# Side-chain changes in a nanobody against a DUF2187 protein

The target was the DUF2187 domain-containing protein from *Brevibacillus*.

Target sequence: MKKEIGQKVKVCTDLEFMDQMITSGTVGIIEGTQKGSNGLRDYVKVKVADIQMDIPAEDFENQFSYVTEQKDKNGKG

Starting nanobody, numbered sequentially rather than by an antibody scheme: QLQLVESGGGLVQAGGSMRLSCAASRNIASYKVGWHRQAPGKQRELVAKIDGTSTSYADSVKGRFTISRDNTKNTVYLQMNSLKVEDTAVYYCAAFDPSQKVFYWGQGTQVTVSS

Co-folded model of the target and the binder:
């Protein structure tokens, strides 16, 4: 699996944080990565429901899955 | 960017107490901050949050855990009393900047409660 900018992902389980809940299946988009420094792990930046989430890479792998795009047939021009 | 580092975890016997710290690399006085935990094989759950002077707790920890913060040290604490084996989990600090709408996760600290 690759953490490429623009890759669609979905939340695997409900994420409750602060005053908000992001429900399982909500689609987000990877907006970047950041190398860890000072002993910290690498981070993934994901935008979900207009919120940017800076998540350690291991947590990202546990909480998100990649979305395979379903292509609609463009049968009518 | 903002870094959150948890510390204070370890091994403790049931009935004991432990205090976790979440140190931020810069000022977080205006942020909403919470502690989450994830036990083996379970989903991550919010256990405590602090927003300004307002605090709230999950039912499973209410009366036993206390969240607090020291803005002069950019640090948020979780005081855990009367610990139970079922409190065993990795505990994560998370902070939300409401002005930028950015949510930051810490890297976690292990808490193990033995009977």

All structures and outcomes here were predicted computationally, and none has been tested by experiment.

## Phe96→Met/Val102→Thr

With Phe96→Met/Val102→Thr in CDR3, the nanobody was expected to bind about as well as the starting design, which remained the baseline. Phe96 had rested against the target's Met18 and Ile51, and Val102 against its Gln52. Their replacements only grazed Met18 and Gln52, so some loosening here appeared tolerable.

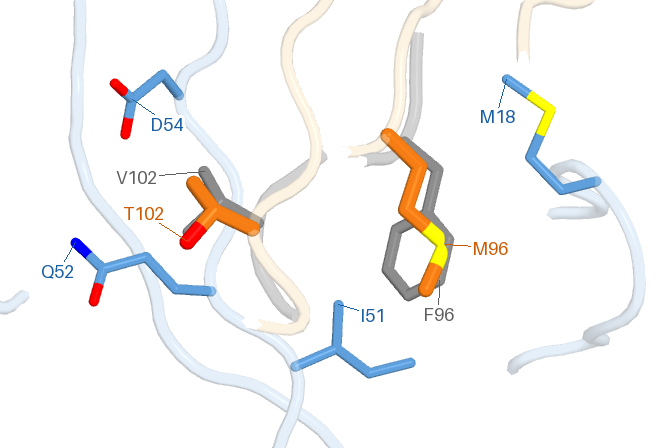
Phe96→Met/Val102→Thr, with old side chains in gray, new ones in orange, and target Met18, Ile51, Gln52 and Asp54 in blue. In every panel, a dashed line is a polar contact in that particular model; the text goes by what most predictions agree on, which may be fewer bonds.

## Lys101→Arg

Lys101→Arg in CDR3 left predicted binding about level and was not kept. Arginine preserved the backbone hydrogen bond with target Gln52 and added a salt bridge and a hydrogen bond to target Asp50. The binder's Lys49 and Gln107 lost hydrogen bonds, perhaps offsetting that gain.

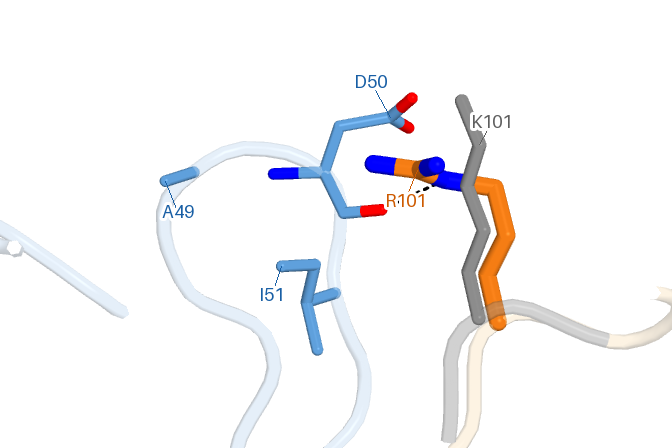
Lys101→Arg beside target Ala49, Asp50 and Ile51.

## Gly34→Trp/Lys49→Asn

The mutant Gly34→Trp/Lys49→Asn was expected to be a weaker binder. In the baseline, Gly34 of CDR1 lay at the edge of target Met18, while Lys49 of CDR2 hydrogen-bonded to that methionine's backbone and formed a salt bridge with target Asp19. The mutant could not be placed reliably. Crowding by tryptophan and loss of the positive charge were both plausible causes.

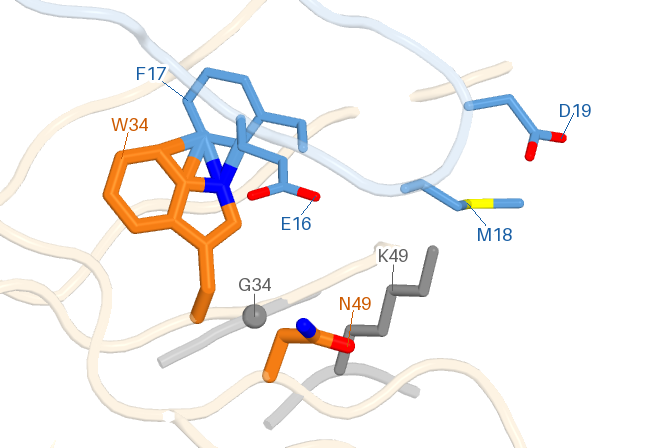
Gly34→Trp/Lys49→Asn with target Glu16, Phe17, Met18 and Asp19.

## Val102→Leu/Phe103→Arg

A weaker binder was also predicted for Val102→Leu/Phe103→Arg in CDR3. Phe103 had lain against the target's Phe17, Met18 and Met53, with its backbone bonded to target Gln52 and Asp54. A charged arginine probably suited that nonpolar patch poorly, although no dependable complex emerged and the leucine may have contributed.

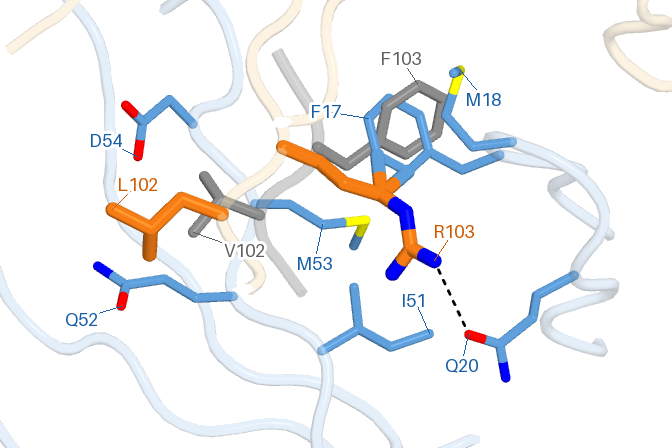
Val102→Leu/Phe103→Arg near target Phe17, Met18, Gln52 and Met53.

## Ala95→Ile

Ala95→Ile, at the start of CDR3, made no appreciable difference to expected binding, and the baseline stood. Alanine had only brushed target Met18, and isoleucine found no consistent partner. The extra hydrophobic bulk apparently added nothing to the interface.

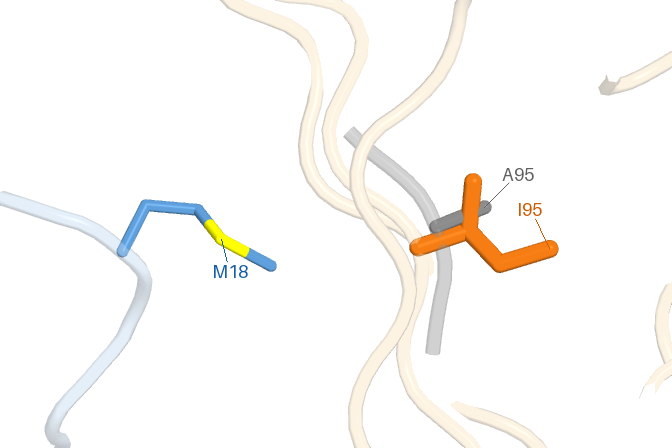
Ala95→Ile and target Met18.

## Lys49→Tyr/Lys101→Phe

Lys49→Tyr/Lys101→Phe was expected to be neither a stronger nor a weaker binder and was set aside. Tyr49 gave up the salt bridge to target Asp19 and the hydrogen bond to target Met18, but lay against both residues. New contacts with Met18 from the binder's His36 and Leu46 may have compensated. Phe101 retained the backbone bond to target Gln52.

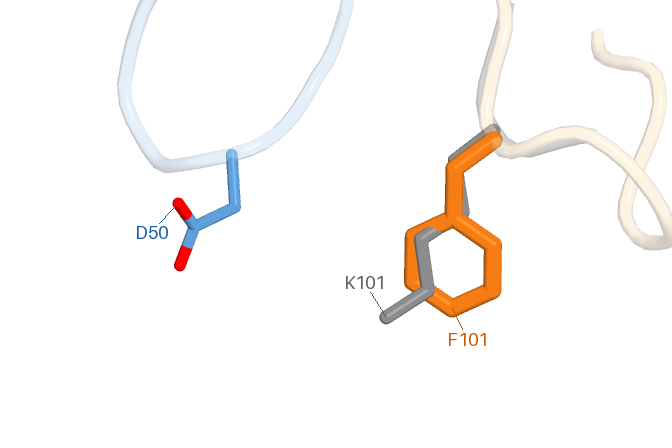
The Lys101→Phe change beside target Asp50.

## Gly34→Val

Predicted binding was essentially unchanged by Gly34→Val in CDR1, so glycine stayed. Valine made fuller contact with target Met18, but the binder lost its contact with target Thr13, its salt bridge to target Asp59 and a hydrogen bond to the Met18 backbone. A local gain seemed to be balanced by losses elsewhere.

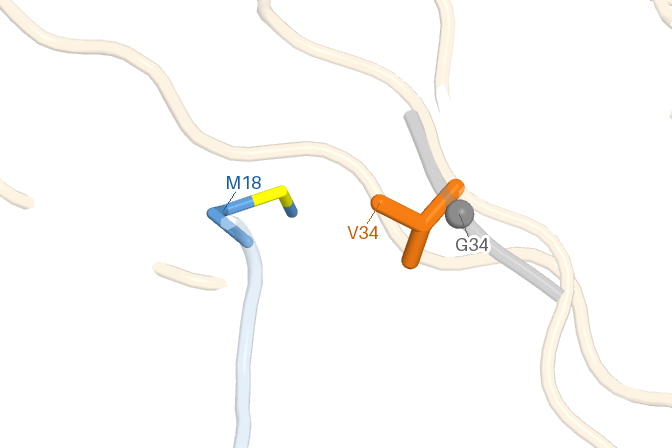
Gly34→Val next to target Met18.

## Val33→Ala/Tyr104→Leu

Val33→Ala/Tyr104→Leu was expected to be a stronger binder and became the baseline. Position 33 in CDR1 still only skimmed target Met18, and Leu104 in CDR3 met target Asp54 as tyrosine had. Nearby, the binder's Phe96 gained contact with target Gln20, while its Phe103 left Met18. These shifts did not clearly explain the improvement, and neither change could be credited alone.

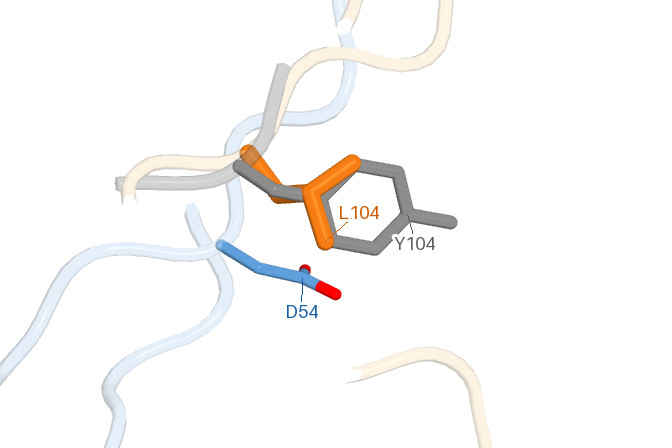
The Tyr104→Leu change beside target Asp54.

## Gly34→Trp/Lys101→Asp

Against the new baseline, Gly34→Trp/Lys101→Asp was expected to be a far weaker binder. Lys101 had formed a salt bridge with target Asp50 in this baseline, so aspartate would have brought like charges together. Tryptophan may also have crowded target Met18. With no reliable structure for the mutant, both explanations remained inferences.

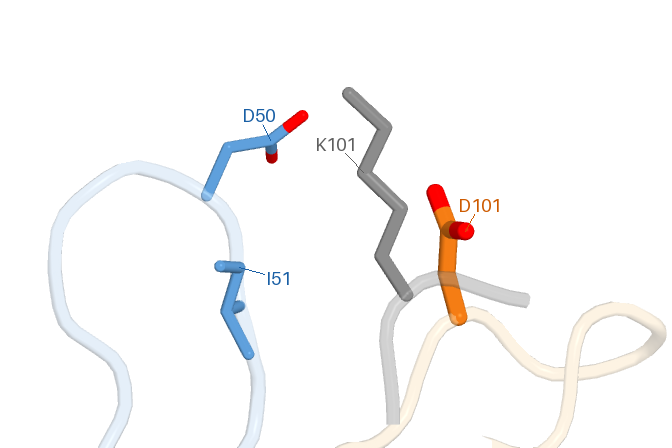
Lys101→Asp, laid onto the earlier design's pose, with target Asp50 and Ile51.

## Gly34→Leu/Leu104→Tyr

Gly34→Leu/Leu104→Tyr gave a weaker predicted binder. Leu34 reached the target's Phe17 and Met18, and the restored tyrosine stayed against its Asp54. However, the binder's Lys32 lost its salt bridge to target Asp19, and its Phe96 lost target Gln20. Either the bulk in CDR1 or the return of tyrosine could have been responsible.

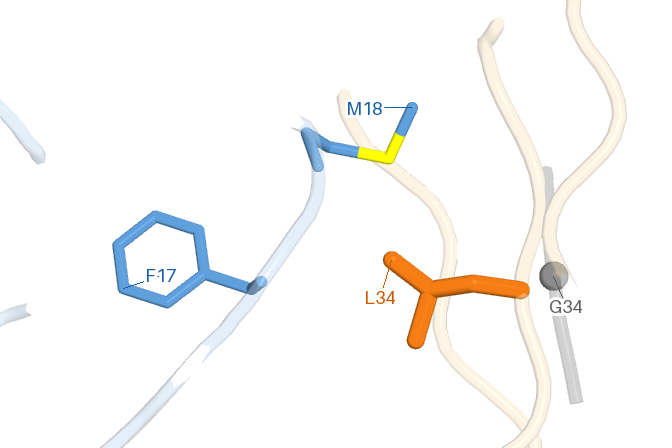
The Gly34→Leu change with target Phe17 and Met18.

## Ala33→Tyr/Phe103→Trp

The nanobody carrying Ala33→Tyr/Phe103→Trp was expected to be a weaker binder. Trp103 kept the contacts with target Phe17 and Met53 and spread to target Leu15, Gln20, Ile22 and Ile51, while Tyr33 stayed peripheral. The salt bridge from binder Lys32 to target Asp19 disappeared, suggesting that accommodating the larger rings carried a cost elsewhere.

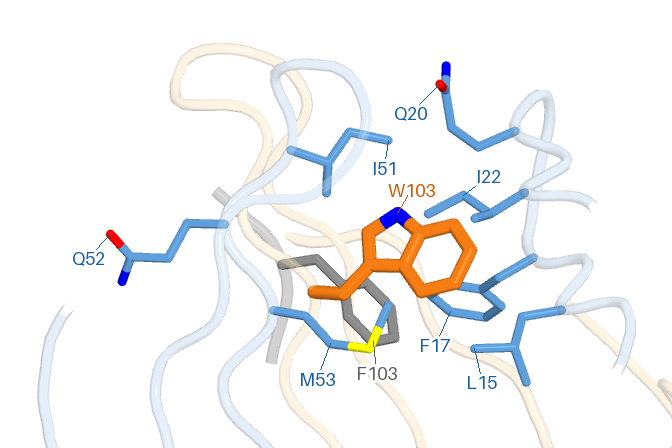
Phe103→Trp among target Leu15, Phe17, Gln20, Ile22, Ile51 and Met53.

## Gly34→Val/Val102→Gln

A much weaker binder was expected from Gly34→Val/Val102→Gln. Gln102 lay against target Gln52 and hydrogen-bonded to target Asp54, whereas Val34 made no lasting contact. The binder's Lys49 lost its salt bridge to target Asp19, and its Phe96 parted from target Gln20. These mixed shifts did not account for so large a drop, especially as Val34 had been tolerated in the starting design.

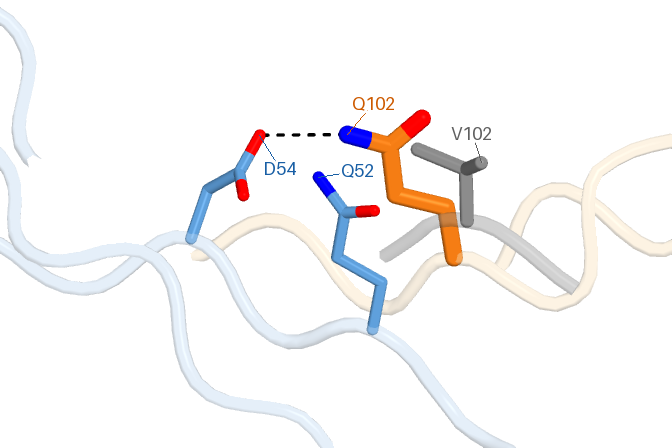
The Val102→Gln change beside target Gln52 and Asp54.

## Phe96→Arg/Val102→Thr

Phe96→Arg/Val102→Thr was likewise expected to be a far weaker binder, and its position on the target was uncertain. Phe96 had touched the target's Met18, Gln20 and Ile51, a largely nonpolar setting for a charge. Thr102 had been tolerated alongside Met96, though on an earlier baseline, so arginine was the likelier cause.

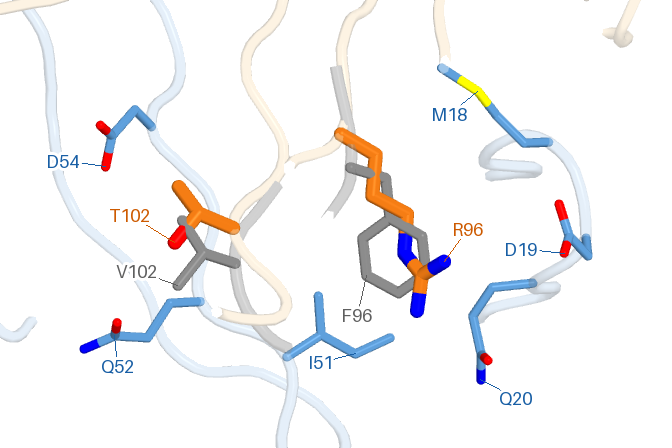
Phe96→Arg/Val102→Thr near target Met18, Gln20, Ile51 and Gln52.

## Val102→Asp

On its own, Val102→Asp made the nanobody a far weaker binder in the prediction. Valine had made only glancing contact with target Gln52, so there was little packing to lose. No trustworthy complex was obtained, but repulsion between the new carboxylate and the target's nearby Asp54 was a reasonable inference.

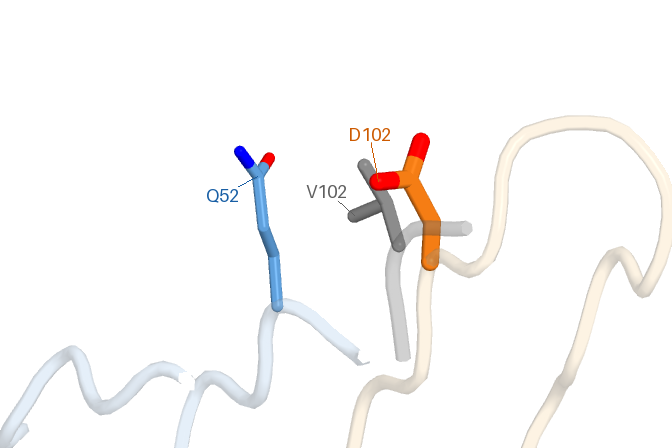
Val102→Asp next to target Gln52.

## Val102→His

Val102→His was expected to yield a stronger binder and was carried into the baseline. Histidine settled against target Gln52 and hydrogen-bonded to target Asp54, offering a donor where aspartate had offered a like charge. Glutamine had made similar contacts in a double mutant that fared badly, so the ring's shape or the absence of Val34 may also have mattered.

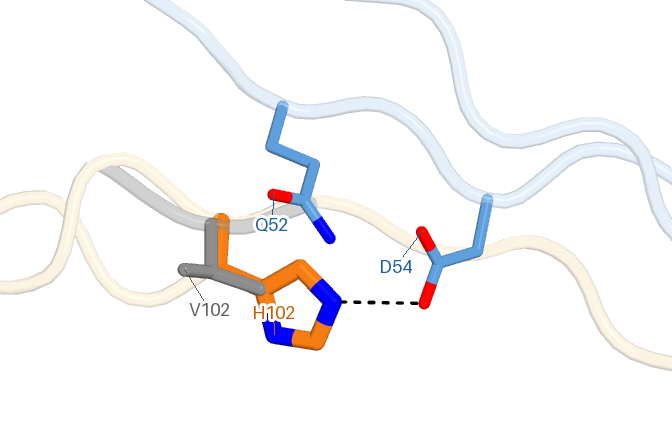
Val102→His with target Gln52 and Asp54.

## Ala33→Lys/Lys49→Arg

Ala33→Lys/Lys49→Arg was predicted to bind much like the baseline and was not adopted. Lys33 remained at the fringe of target Met18. Arg49 kept lysine's contact with that residue, added a hydrogen bond to its backbone and touched target Asp19, without evident benefit.

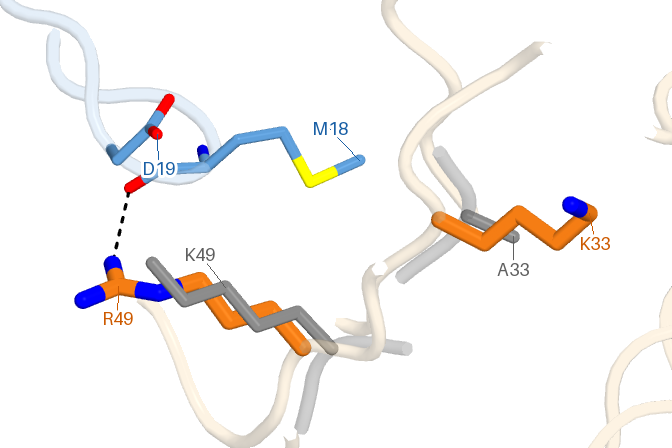
Ala33→Lys/Lys49→Arg near target Met18 and Asp19.

## Gly34→Pro/Phe96→Arg

With Gly34→Pro/Phe96→Arg, a much weaker binder was expected, and no binding arrangement could be assigned with confidence. Arginine again displaced the ring that had covered target Gln20 and Ile51. Proline, which restricts the backbone and lacks an amide hydrogen, may also have disturbed the nanobody's own fold.

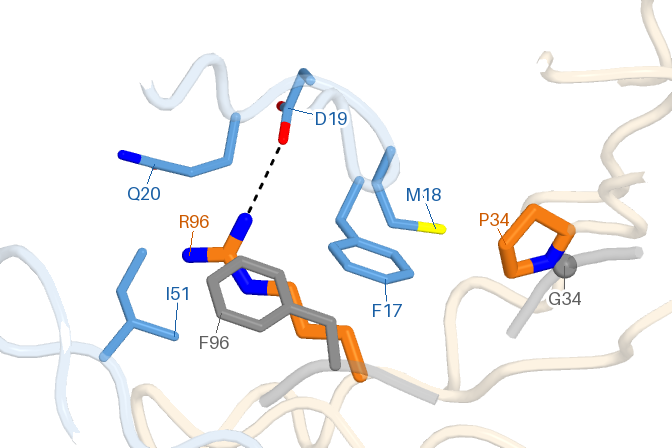
Gly34→Pro/Phe96→Arg with target Phe17, Met18, Gln20 and Ile51.

## Ala33→Arg/Phe103→Leu

The mutant Ala33→Arg/Phe103→Leu was expected to be a stronger binder and took over as the baseline. Leu103 preserved the packing with target Phe17 and Met53 and the backbone bonds to target Gln52 and Asp54, while Arg33 scarcely reached target Met18. The gains appeared at the binder's framework Gln3, which engaged target Leu40, Arg41 and Tyr43. The nanobody may have seated differently, through either change or both.

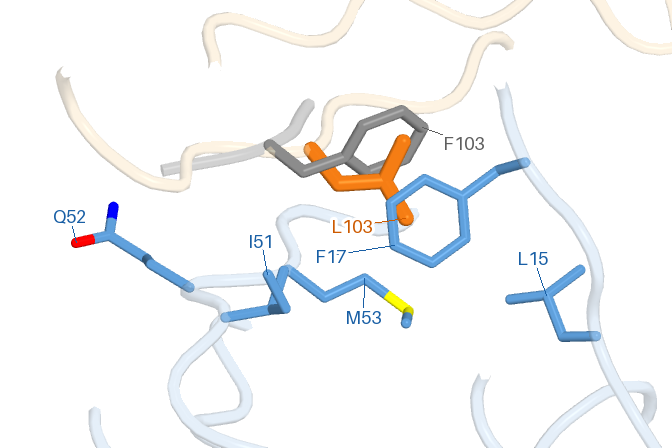
Phe103→Leu among target Leu15, Phe17, Ile51, Gln52 and Met53.

## Leu103→Ile/Leu104→Phe

Expected binding held about steady with Leu103→Ile/Leu104→Phe, so both leucines stayed. Ile103 reproduced leucine's contacts, and Phe104 kept target Asp54 but lost target Tyr43. Framework contacts were both gained and lost, apparently to little net effect.

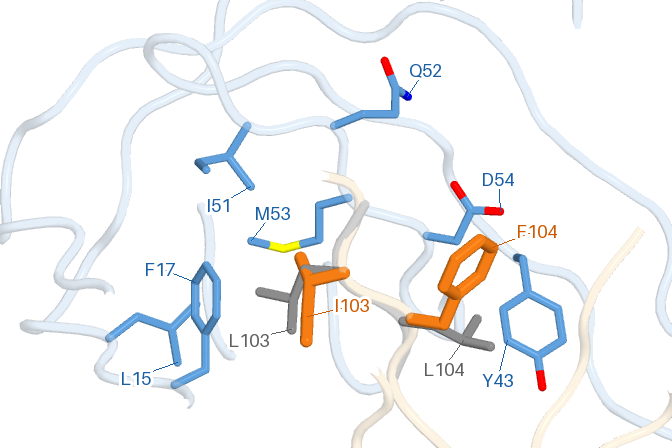
Leu103→Ile/Leu104→Phe near target Phe17, Tyr43, Met53 and Asp54.

## The final design

The best design overall carried Val33→Arg/Val102→His/Phe103→Leu/Tyr104→Leu relative to the start, and was expected to be a far stronger binder than the starting nanobody.

Final sequence: QLQLVESGGGLVQAGGSMRLSCAASRNIASYKRGWHRQAPGKQRELVAKIDGTSTSYADSVKGRFTISRDNTKNTVYLQMNSLKVEDTAVYYCAAFDPSQKHLLWGQGTQVTVSS

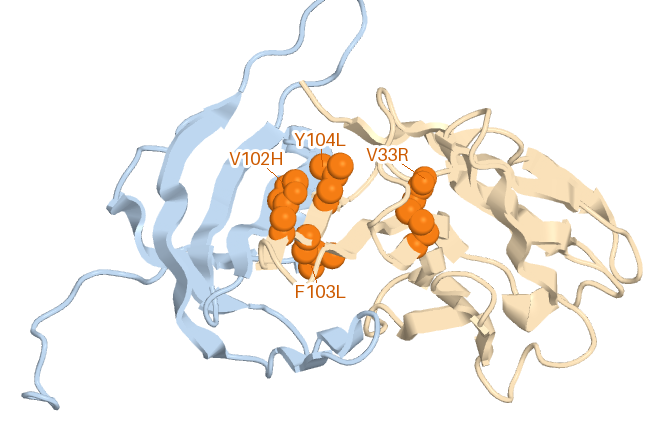
The whole final complex, with the target in pale blue, the binder in pale orange and side chains that differ from the start as orange spheres.

## What this target wants from a binder

The predictions favored a binder that paired its backbone, through residues 101, 103 and 105, with the target strand at Gln52 and Asp54. Hydrophobic side chains accompanied that pairing: the binder's Phe96, Leu103 and Trp105 together covered the target's Leu15, Phe17, Met18, Ile51, Met53 and Ile55. Leucine, isoleucine and phenylalanine all appeared suitable at 103, and methionine was tolerated at 96. Leucine at 104 lay against target Tyr43 and Asp54, with phenylalanine an acceptable alternative in a paired change.

Around this core, the predictions favored hydrogen-bond donors and positive charges facing the target's acidic residues. Histidine at 102, bonded to target Asp54, was the only improvement traced to a single change. The binder's Lys32 and Lys49 met target Asp19, its Lys101 met target Asp50, and its Arg44 met target Asp59, although aromatic residues could stand in at 49 and 101 together.

The clearest thing to avoid was aspartate at binder position 102. Aspartate at 101, arginine at 96 or 103, tryptophan at 103, and leucine, tryptophan or proline at 34 were also disfavored, though only as parts of double mutants. Glycine remained the safest choice at 34, and a larger side chain with more contacts was no guarantee of stronger predicted binding.